Student: The target is calmodulin, the eukaryotic calcium sensor: MADQLTEEQIAEFKEAFSLFDKDGDGTITTKELGTVMRSLGQNPTEAELQDMINEVDVDGNGIIDFPEFLTMMARKIQDVDSEEEILEAFKVFDKDGNGLITPAELRHIMTNLGEKLTDEEVDEMIHEADIDGDGQINYEEFIKMMMSN

The starting minibinder is: PTFQEMKEQNAAAVIHIQFFEFHAEKEEDKEKARELLRELREIIKEVEEAGEDEEELERLRERLREILRRFRRMYMKSPHVRRKWRELMRRR

Backbone model:
Amino acid sequence: MADQLTEEQIAEFKEAFSLFDKDGDGTITTKELGTVMRSLGQNPTEAELQDMINEVDVDGNGIIDFPEFLTMMARKIQDVDSEEEILEAFKVFDKDGNGLITPAELRHIMTNLGEKLTDEEVDEMIHEADIDGDGQINYEEFIKMMMSN
Amino acid sequence: PTFQEMKEQNAAAVIHIQFFEFHAEKEEDKEKARELLRELREIIKEVEEAGEDEEELERLRERLREILRRFRRMYMKSPHVRRKWRELMRRR
Repeated sequence: MADQLTEEQIAEFKEAFSLFDKDGDGTITTKELGTVMRSLGQNPTEAELQDMINEVDVDGNGIIDFPEFLTMMARKIQDVDSEEEILEAFKVFDKDGNGLITPAELRHIMTNLGEKLTDEEVDEMIHEADIDGDGQINYEEFIKMMMSN
Repeated sequence: PTFQEMKEQNAAAVIHIQFFEFHAEKEEDKEKARELLRELREIIKEVEEAGEDEEELERLRERLREILRRFRRMYMKSPHVRRKWRELMRRR
């Protein structure tokens, strides 16, 4: 997890974490997590914060150590990079550079998922993604659907 | 394969493996997906360097096929991610 972070990123995170580790015991409270992340330029929602806390604070003791914080930050940064990487991948199919792909291009992408999709399932997905009704798909909006729980 | 075909195959692989990584329940599976993505990123770089060199592109396509075989095996063993895909199709 933390192996996705550079040494420079880790040092930056440690400095921010240390500002809120007032006792010097290597921990911060879960109440401080959002503030530490915002000091690092992140803007997590309350739902995101609660999800992060639930993943590491299994005992419910309200305390986060630095390794746990690094794990949360690595996951958060990876999610941002993931959407950007997916967006760049869709751009390979967007020959006009206008943010849109054709239904044929989307069908091609979708048929390589390893799950058999019926033509009806693909058509329904294309229909829902076609917000303007012009037979083209706004893939930024499609990516948000893909990357939601 | 042509240069454009390789770019499209790599792009589709990115989309599929990133979806899996996001939705996988087990951290072990997420880590395996990230490993595949790292290997894929190396192939993407080499495709850009190869250009229209057909022999090099064919070698790179064989490496991509190996990544996709490993991904498919993992994907088919992950019913949660497969359900997430089907739920996406039903959300309208």

How does it sit?

Tutor: The structures and binding effects here, however believable, are computed and not measured. Binder helix 1 lays A11, I15 and F19 on a nonpolar patch that includes target A89, F90, I109 and M146. From helix 4, binder W85, L88 and M89 meet target methionines, and salt bridges line the edges.

Student: With that as the baseline, what do the mutations E8D and F22Q do?

Tutor: In helix 1, E8 touches target F93, and F22 lies against target M147 and S148. The pair is expected to hurt, so the baseline stays. Both new residues keep contact, and Q22 hydrogen bonds to the target's M147 backbone. That may not repay losing the ring, though either mutation could be responsible.

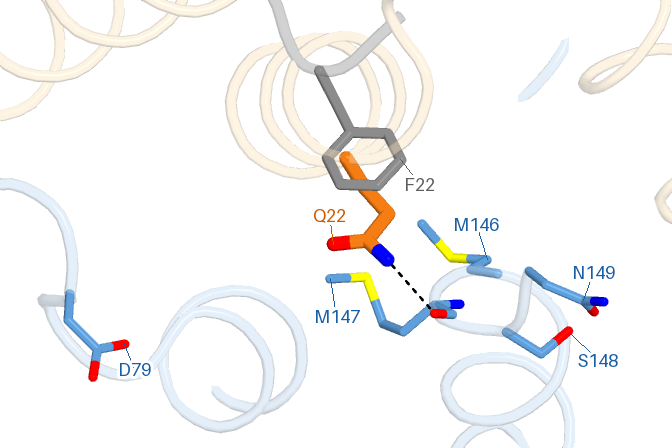
F22Q near target M147 and S148, with the old side chain gray, the new one orange and target residues blue. Throughout, dashed lines are the polar contacts of just the one model drawn; the text counts only contacts that most of the models share.

Student: What about E27N with R82E?

Tutor: E27 in helix 2 grazes target R75, and R82 in helix 4 grazes target E115. This variant is far less likely to bind, by the model, and has no reliable pose. Removing an acid near an arginine while adding one near a glutamate may spoil the charge match.

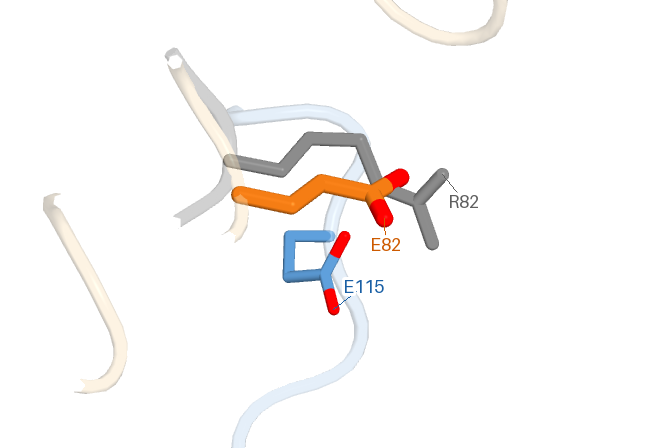
R82E beside target E115, with the variant laid onto the baseline pose.

Student: And R82N alone?

Tutor: It replaces the same arginine at the fringe of target E115. This is expected to help, and the variant becomes the baseline. N82 makes no stable contact here, but binder W85 gains target M146, and binder R86 forms a salt bridge with target E121. The benefit may be indirect, through how helix 4 settles.

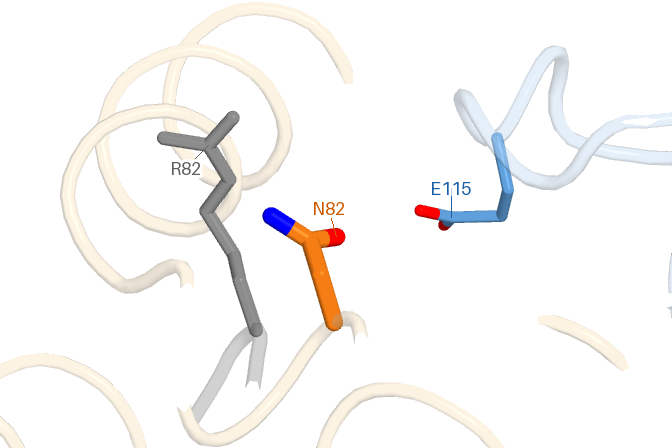
R82N beside target E115.

Student: How does Q18H fare?

Tutor: Q18 in helix 1 hydrogen bonds to target S82 and E85 and touches target I86. The variant is about as likely to bind, by the model, and is not kept. Histidine preserves those interactions, which suggests that either polar side chain can serve.

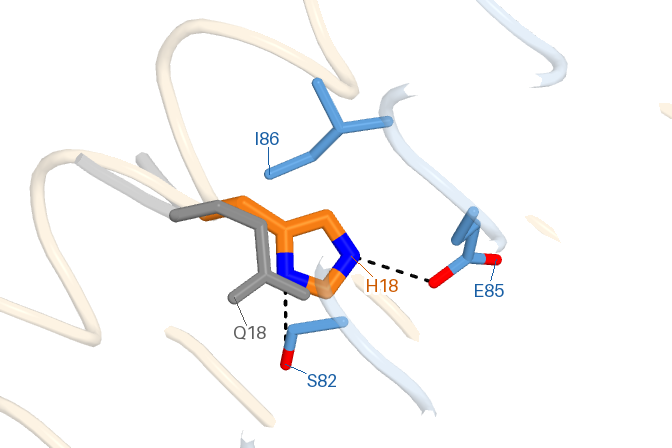
Q18H with target S82, E85 and I86.

Student: What happens with I15W?

Tutor: I15 in helix 1 nestles among target A89, F90, I109 and M146. Tryptophan is expected to hurt greatly. The binder can no longer be placed with confidence, probably because the ring is too bulky for a pocket that isoleucine already fills.

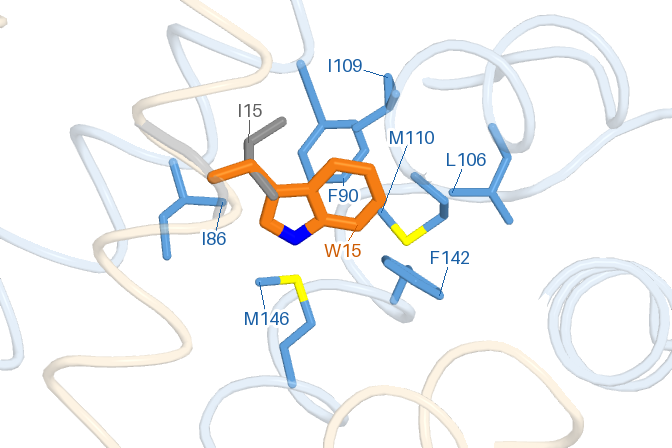
I15W laid onto the baseline pose, among target F90, I109 and M146.

Student: And A12I with M89F?

Tutor: A12 in helix 1 touches target N112, and M89 in helix 4 touches target M125. By the model, this variant is more likely to bind, so both mutations join R82N in the baseline. I12 adds target F93 and I109, while F89 adds target F142 and M145. Fuller nonpolar packing is the likely reason, though neither mutation can be credited alone.

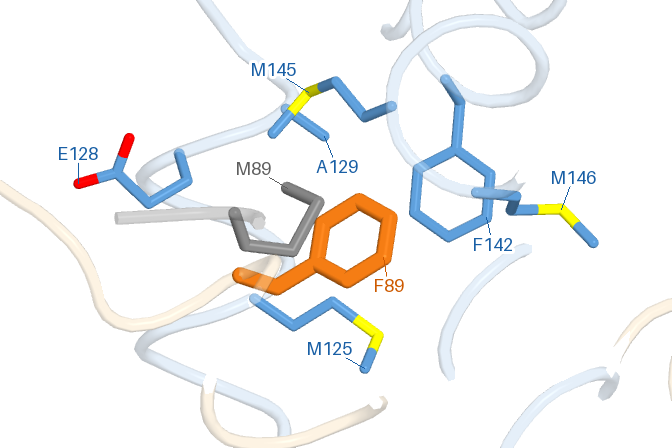
M89F among target M125, F142 and M145.

Student: What does E21K do?

Tutor: E21 in helix 1 has a salt bridge to target R75 and a hydrogen bond to target Q78. Reversing the charge is expected to make little difference, and E21 stays. The lysine hydrogen bonds to target S82 instead, perhaps offsetting the loss.

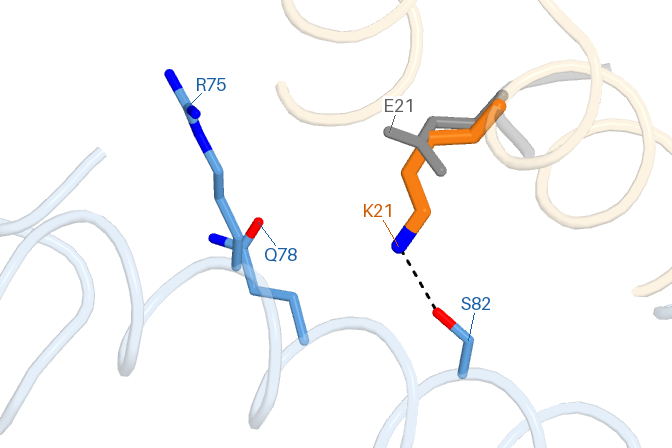
E21K with target R75, Q78 and S82.

Student: How about I12E and F89Y?

Tutor: I12 rests on target F93, I109 and N112, and F89 on target M125, F142 and M145. Together the mutations are expected to hurt badly. E12 hydrogen bonds to target H108 and N112 but leaves I109, and Y89 leaves target F142 and M145. Binder I15 and W85 also lose target M146 and F142, respectively. New polar contacts seem a poor exchange for that packing.

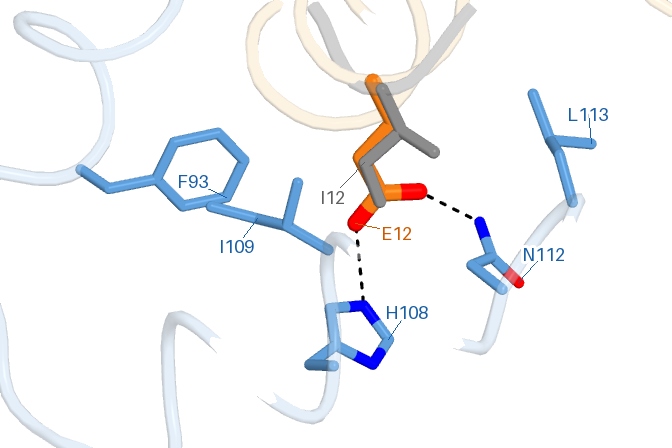
I12E near target F93, H108, I109 and N112.

Student: What of K7R with E27W?

Tutor: K7 in helix 1 only brushes target V92, as E27 in helix 2 does target M1. The model makes this variant much less likely to bind. It adopts a different pose, with R7 against target S18 and L19 and W27 lacking a steady partner. The faint original contacts don't explain the move.

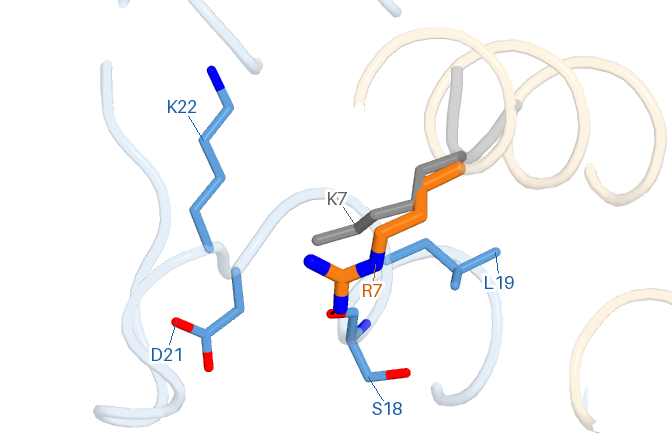
K7R near target S18 and L19, with the old binder laid onto the new pose.

Student: And I12F with K84N?

Tutor: I12 sits against target F93, I109 and N112, while K84 in helix 4 skims target S148 and N149. This pair is expected to hurt severely. F12 trades target F93 for L113, N84 has no lasting contact, and binder I15 loses target M146. The ring may lift helix 1 from its seat, although K84N could contribute.

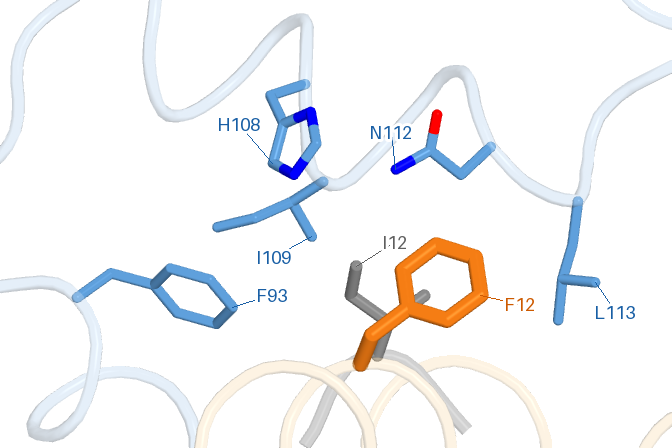
I12F among target F93, I109, N112 and L113.

Student: What does R34L change?

Tutor: R34 in helix 2 lies near another positive charge, target R75. Binding is about equally likely, by the model, so the baseline stands. Leucine just reaches target Q4 and Q78, and binder I12 loses target N112. Any repulsion relieved was probably minor.

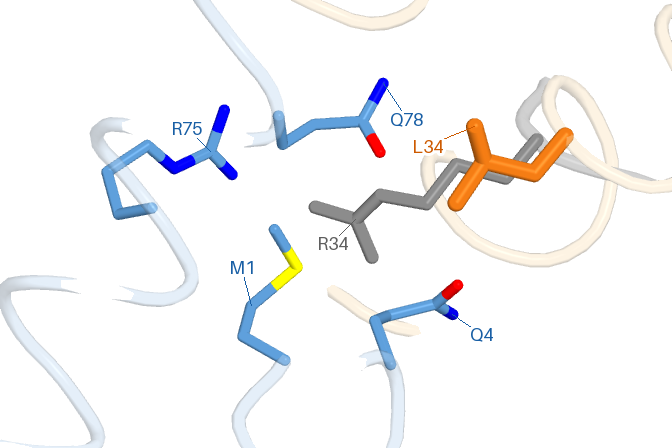
R34L near target Q4, R75 and Q78.

Student: And H16I?

Tutor: H16 in helix 1 hydrogen bonds to the backbone of target I109 and leans on target M110 and L113. With isoleucine, the design is less likely to bind, by the model. I16 retains only target L113, which binder L68 and F71 now lose. Histidine probably helps position the helix through a bond that isoleucine's side chain cannot make.

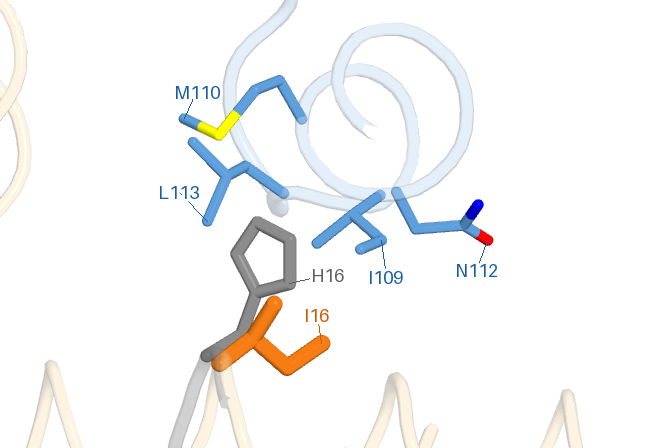
H16I with target I109, M110 and L113.

Student: How do F22T and K84L fare?

Tutor: F22 covers target M147, and K84 lightly touches target S148 and N149. They are expected to hurt a great deal. T22 still meets target M147, while L84 has no steady partner. The contacts explain little, but both variants that replace F22 lose ground, hinting that its ring matters.

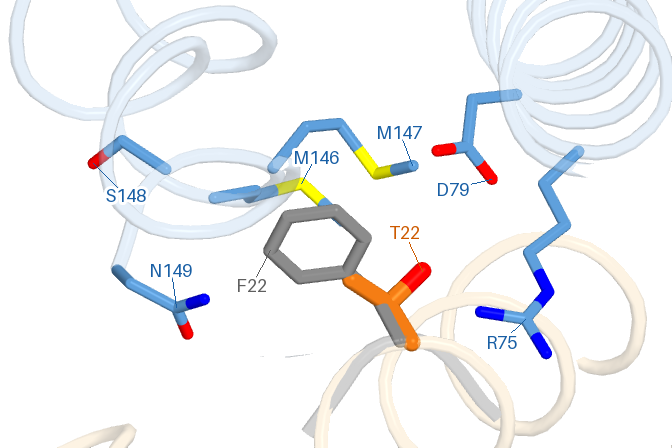
F22T near target M147, S148 and N149.

Student: What about L68M with R72L?

Tutor: Both are in helix 3, where L68 presses on target L113 and R72 grazes target N112 and L113. This variant is far less likely to bind, by the model. M68 keeps its partner and L72 has none, while binder I15 loses target M146 and binder W85 loses target F142. A change at the rim may be loosening the central packing.

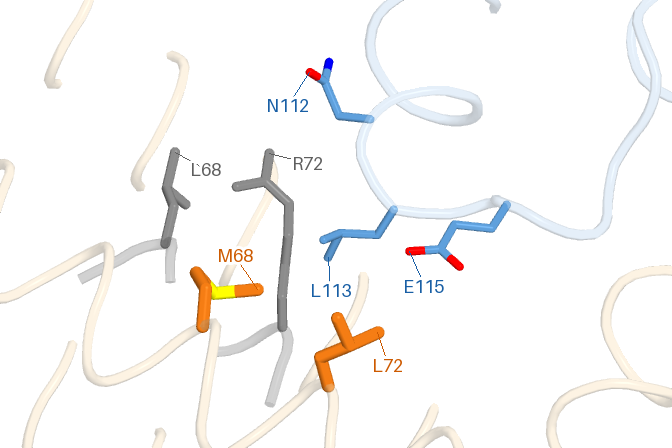
R72L and L68M near target N112, L113 and E115.

Student: And Y75R?

Tutor: Binder Y75 in helix 3 lies against target E115. The mutation is expected neither to help nor to hurt, and is not carried forward. The new arginine makes a salt bridge with target E115 and a hydrogen bond to the target's L113 backbone. Competition from water may leave such bonds little net value.

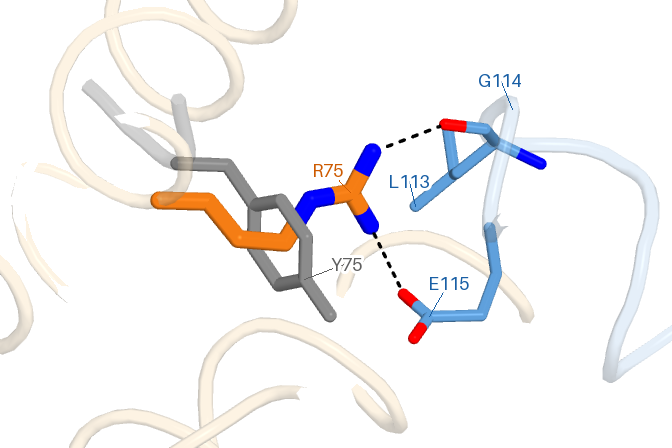
Y75R with target L113, G114 and E115.

Student: What happens with F19V and R41T?

Tutor: F19 in helix 1 rests on target M146, and R41 in helix 2 forms a salt bridge with target E85. The combination is expected to hurt greatly, and no dependable pose emerges. Shrinking the nonpolar contact, removing the charge pair, or both could be the cause.

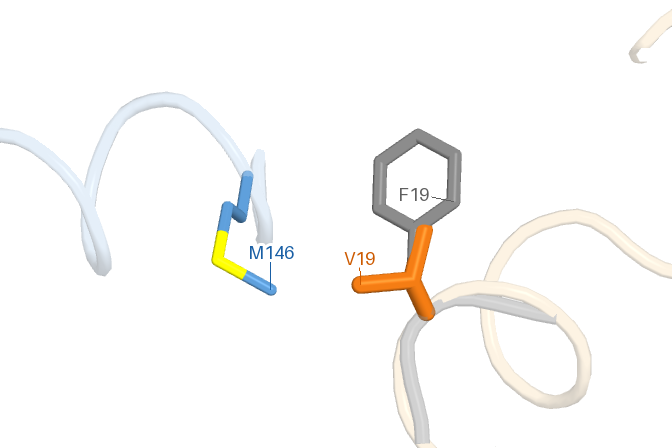
F19V beside target M146, with the variant laid onto the baseline pose.

Student: How about I12R?

Tutor: It replaces the isoleucine lying on target F93, I109 and N112. By the model, binding becomes far less likely. R12 hydrogen bonds to the target's H108 backbone, but the pose shifts, parting binder I15 from target M146 and binder W85 from target F142. Alongside the glutamate and phenylalanine variants, this suggests that the site suits a compact nonpolar residue.

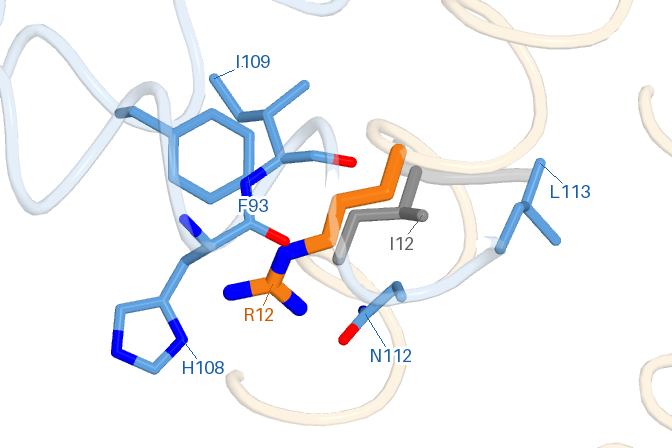
I12R among target F93, H108 and I109.

Student: And Y75H with F89T?

Tutor: Y75 touches target E115, and F89 meets target M125, F142 and M145. Little change in binding is expected, so the baseline holds. H75 touches target G114 and E115, and T89 touches target E121 and M125. Binder W85 loses target F142 and M146 but gains E115, while binder L88 picks up target M145. This repacking may compensate, so a ring at binder position 89 does not appear essential.

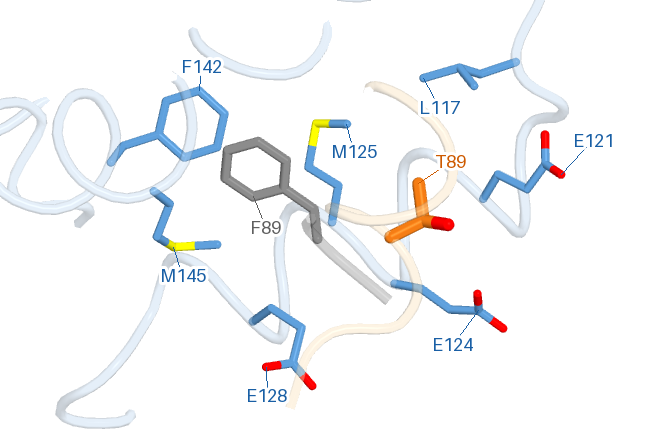
F89T near target E121, M125, F142 and M145.

Student: Which design comes out best?

Tutor: The one carrying A12I, R82N and M89F, which is far more likely to bind than the start, by the model, and has a confidently predicted interface: PTFQEMKEQNAIAVIHIQFFEFHAEKEEDKEKARELLRELREIIKEVEEAGEDEEELERLRERLREILRRFRRMYMKSPHVNRKWRELFRRR

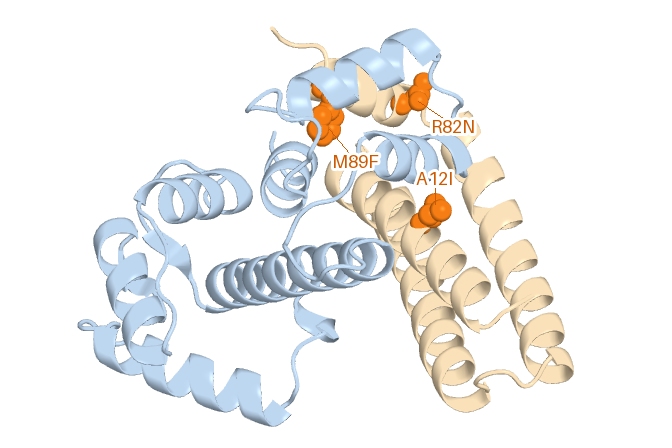
The final complex, with the target pale blue, the binder pale orange and the side chains changed by A12I, R82N and M89F as orange spheres.

Student: So what does this target want from a binder?

Tutor: The predictions favor nonpolar side chains sized to fit the surface around target F93, I109, F142 and M146. On binder helix 1, that means compact residues like isoleucine at 12 and 15, and probably rings at 19 and 22, though those were changed only in pairs. On helix 4, W85, L88 and F89 cover the target's methionine-rich patch, with some latitude at 89, and asparagine is preferred to arginine at 82.

They also favor keeping the hydrogen bond from binder H16 to the target backbone. Glutamine and histidine both serve at binder position 18, and the salt bridge from binder R41 to target E85 may be worth preserving. Altering charge at binder positions 21, 34 and 75 makes little predicted difference.

They disfavor charge at binder position 12, a bulky ring at 15 and possibly at 12, and changes that pull binder I15 away from target M146, a loss shared by several of the poorest variants even when new hydrogen bonds form.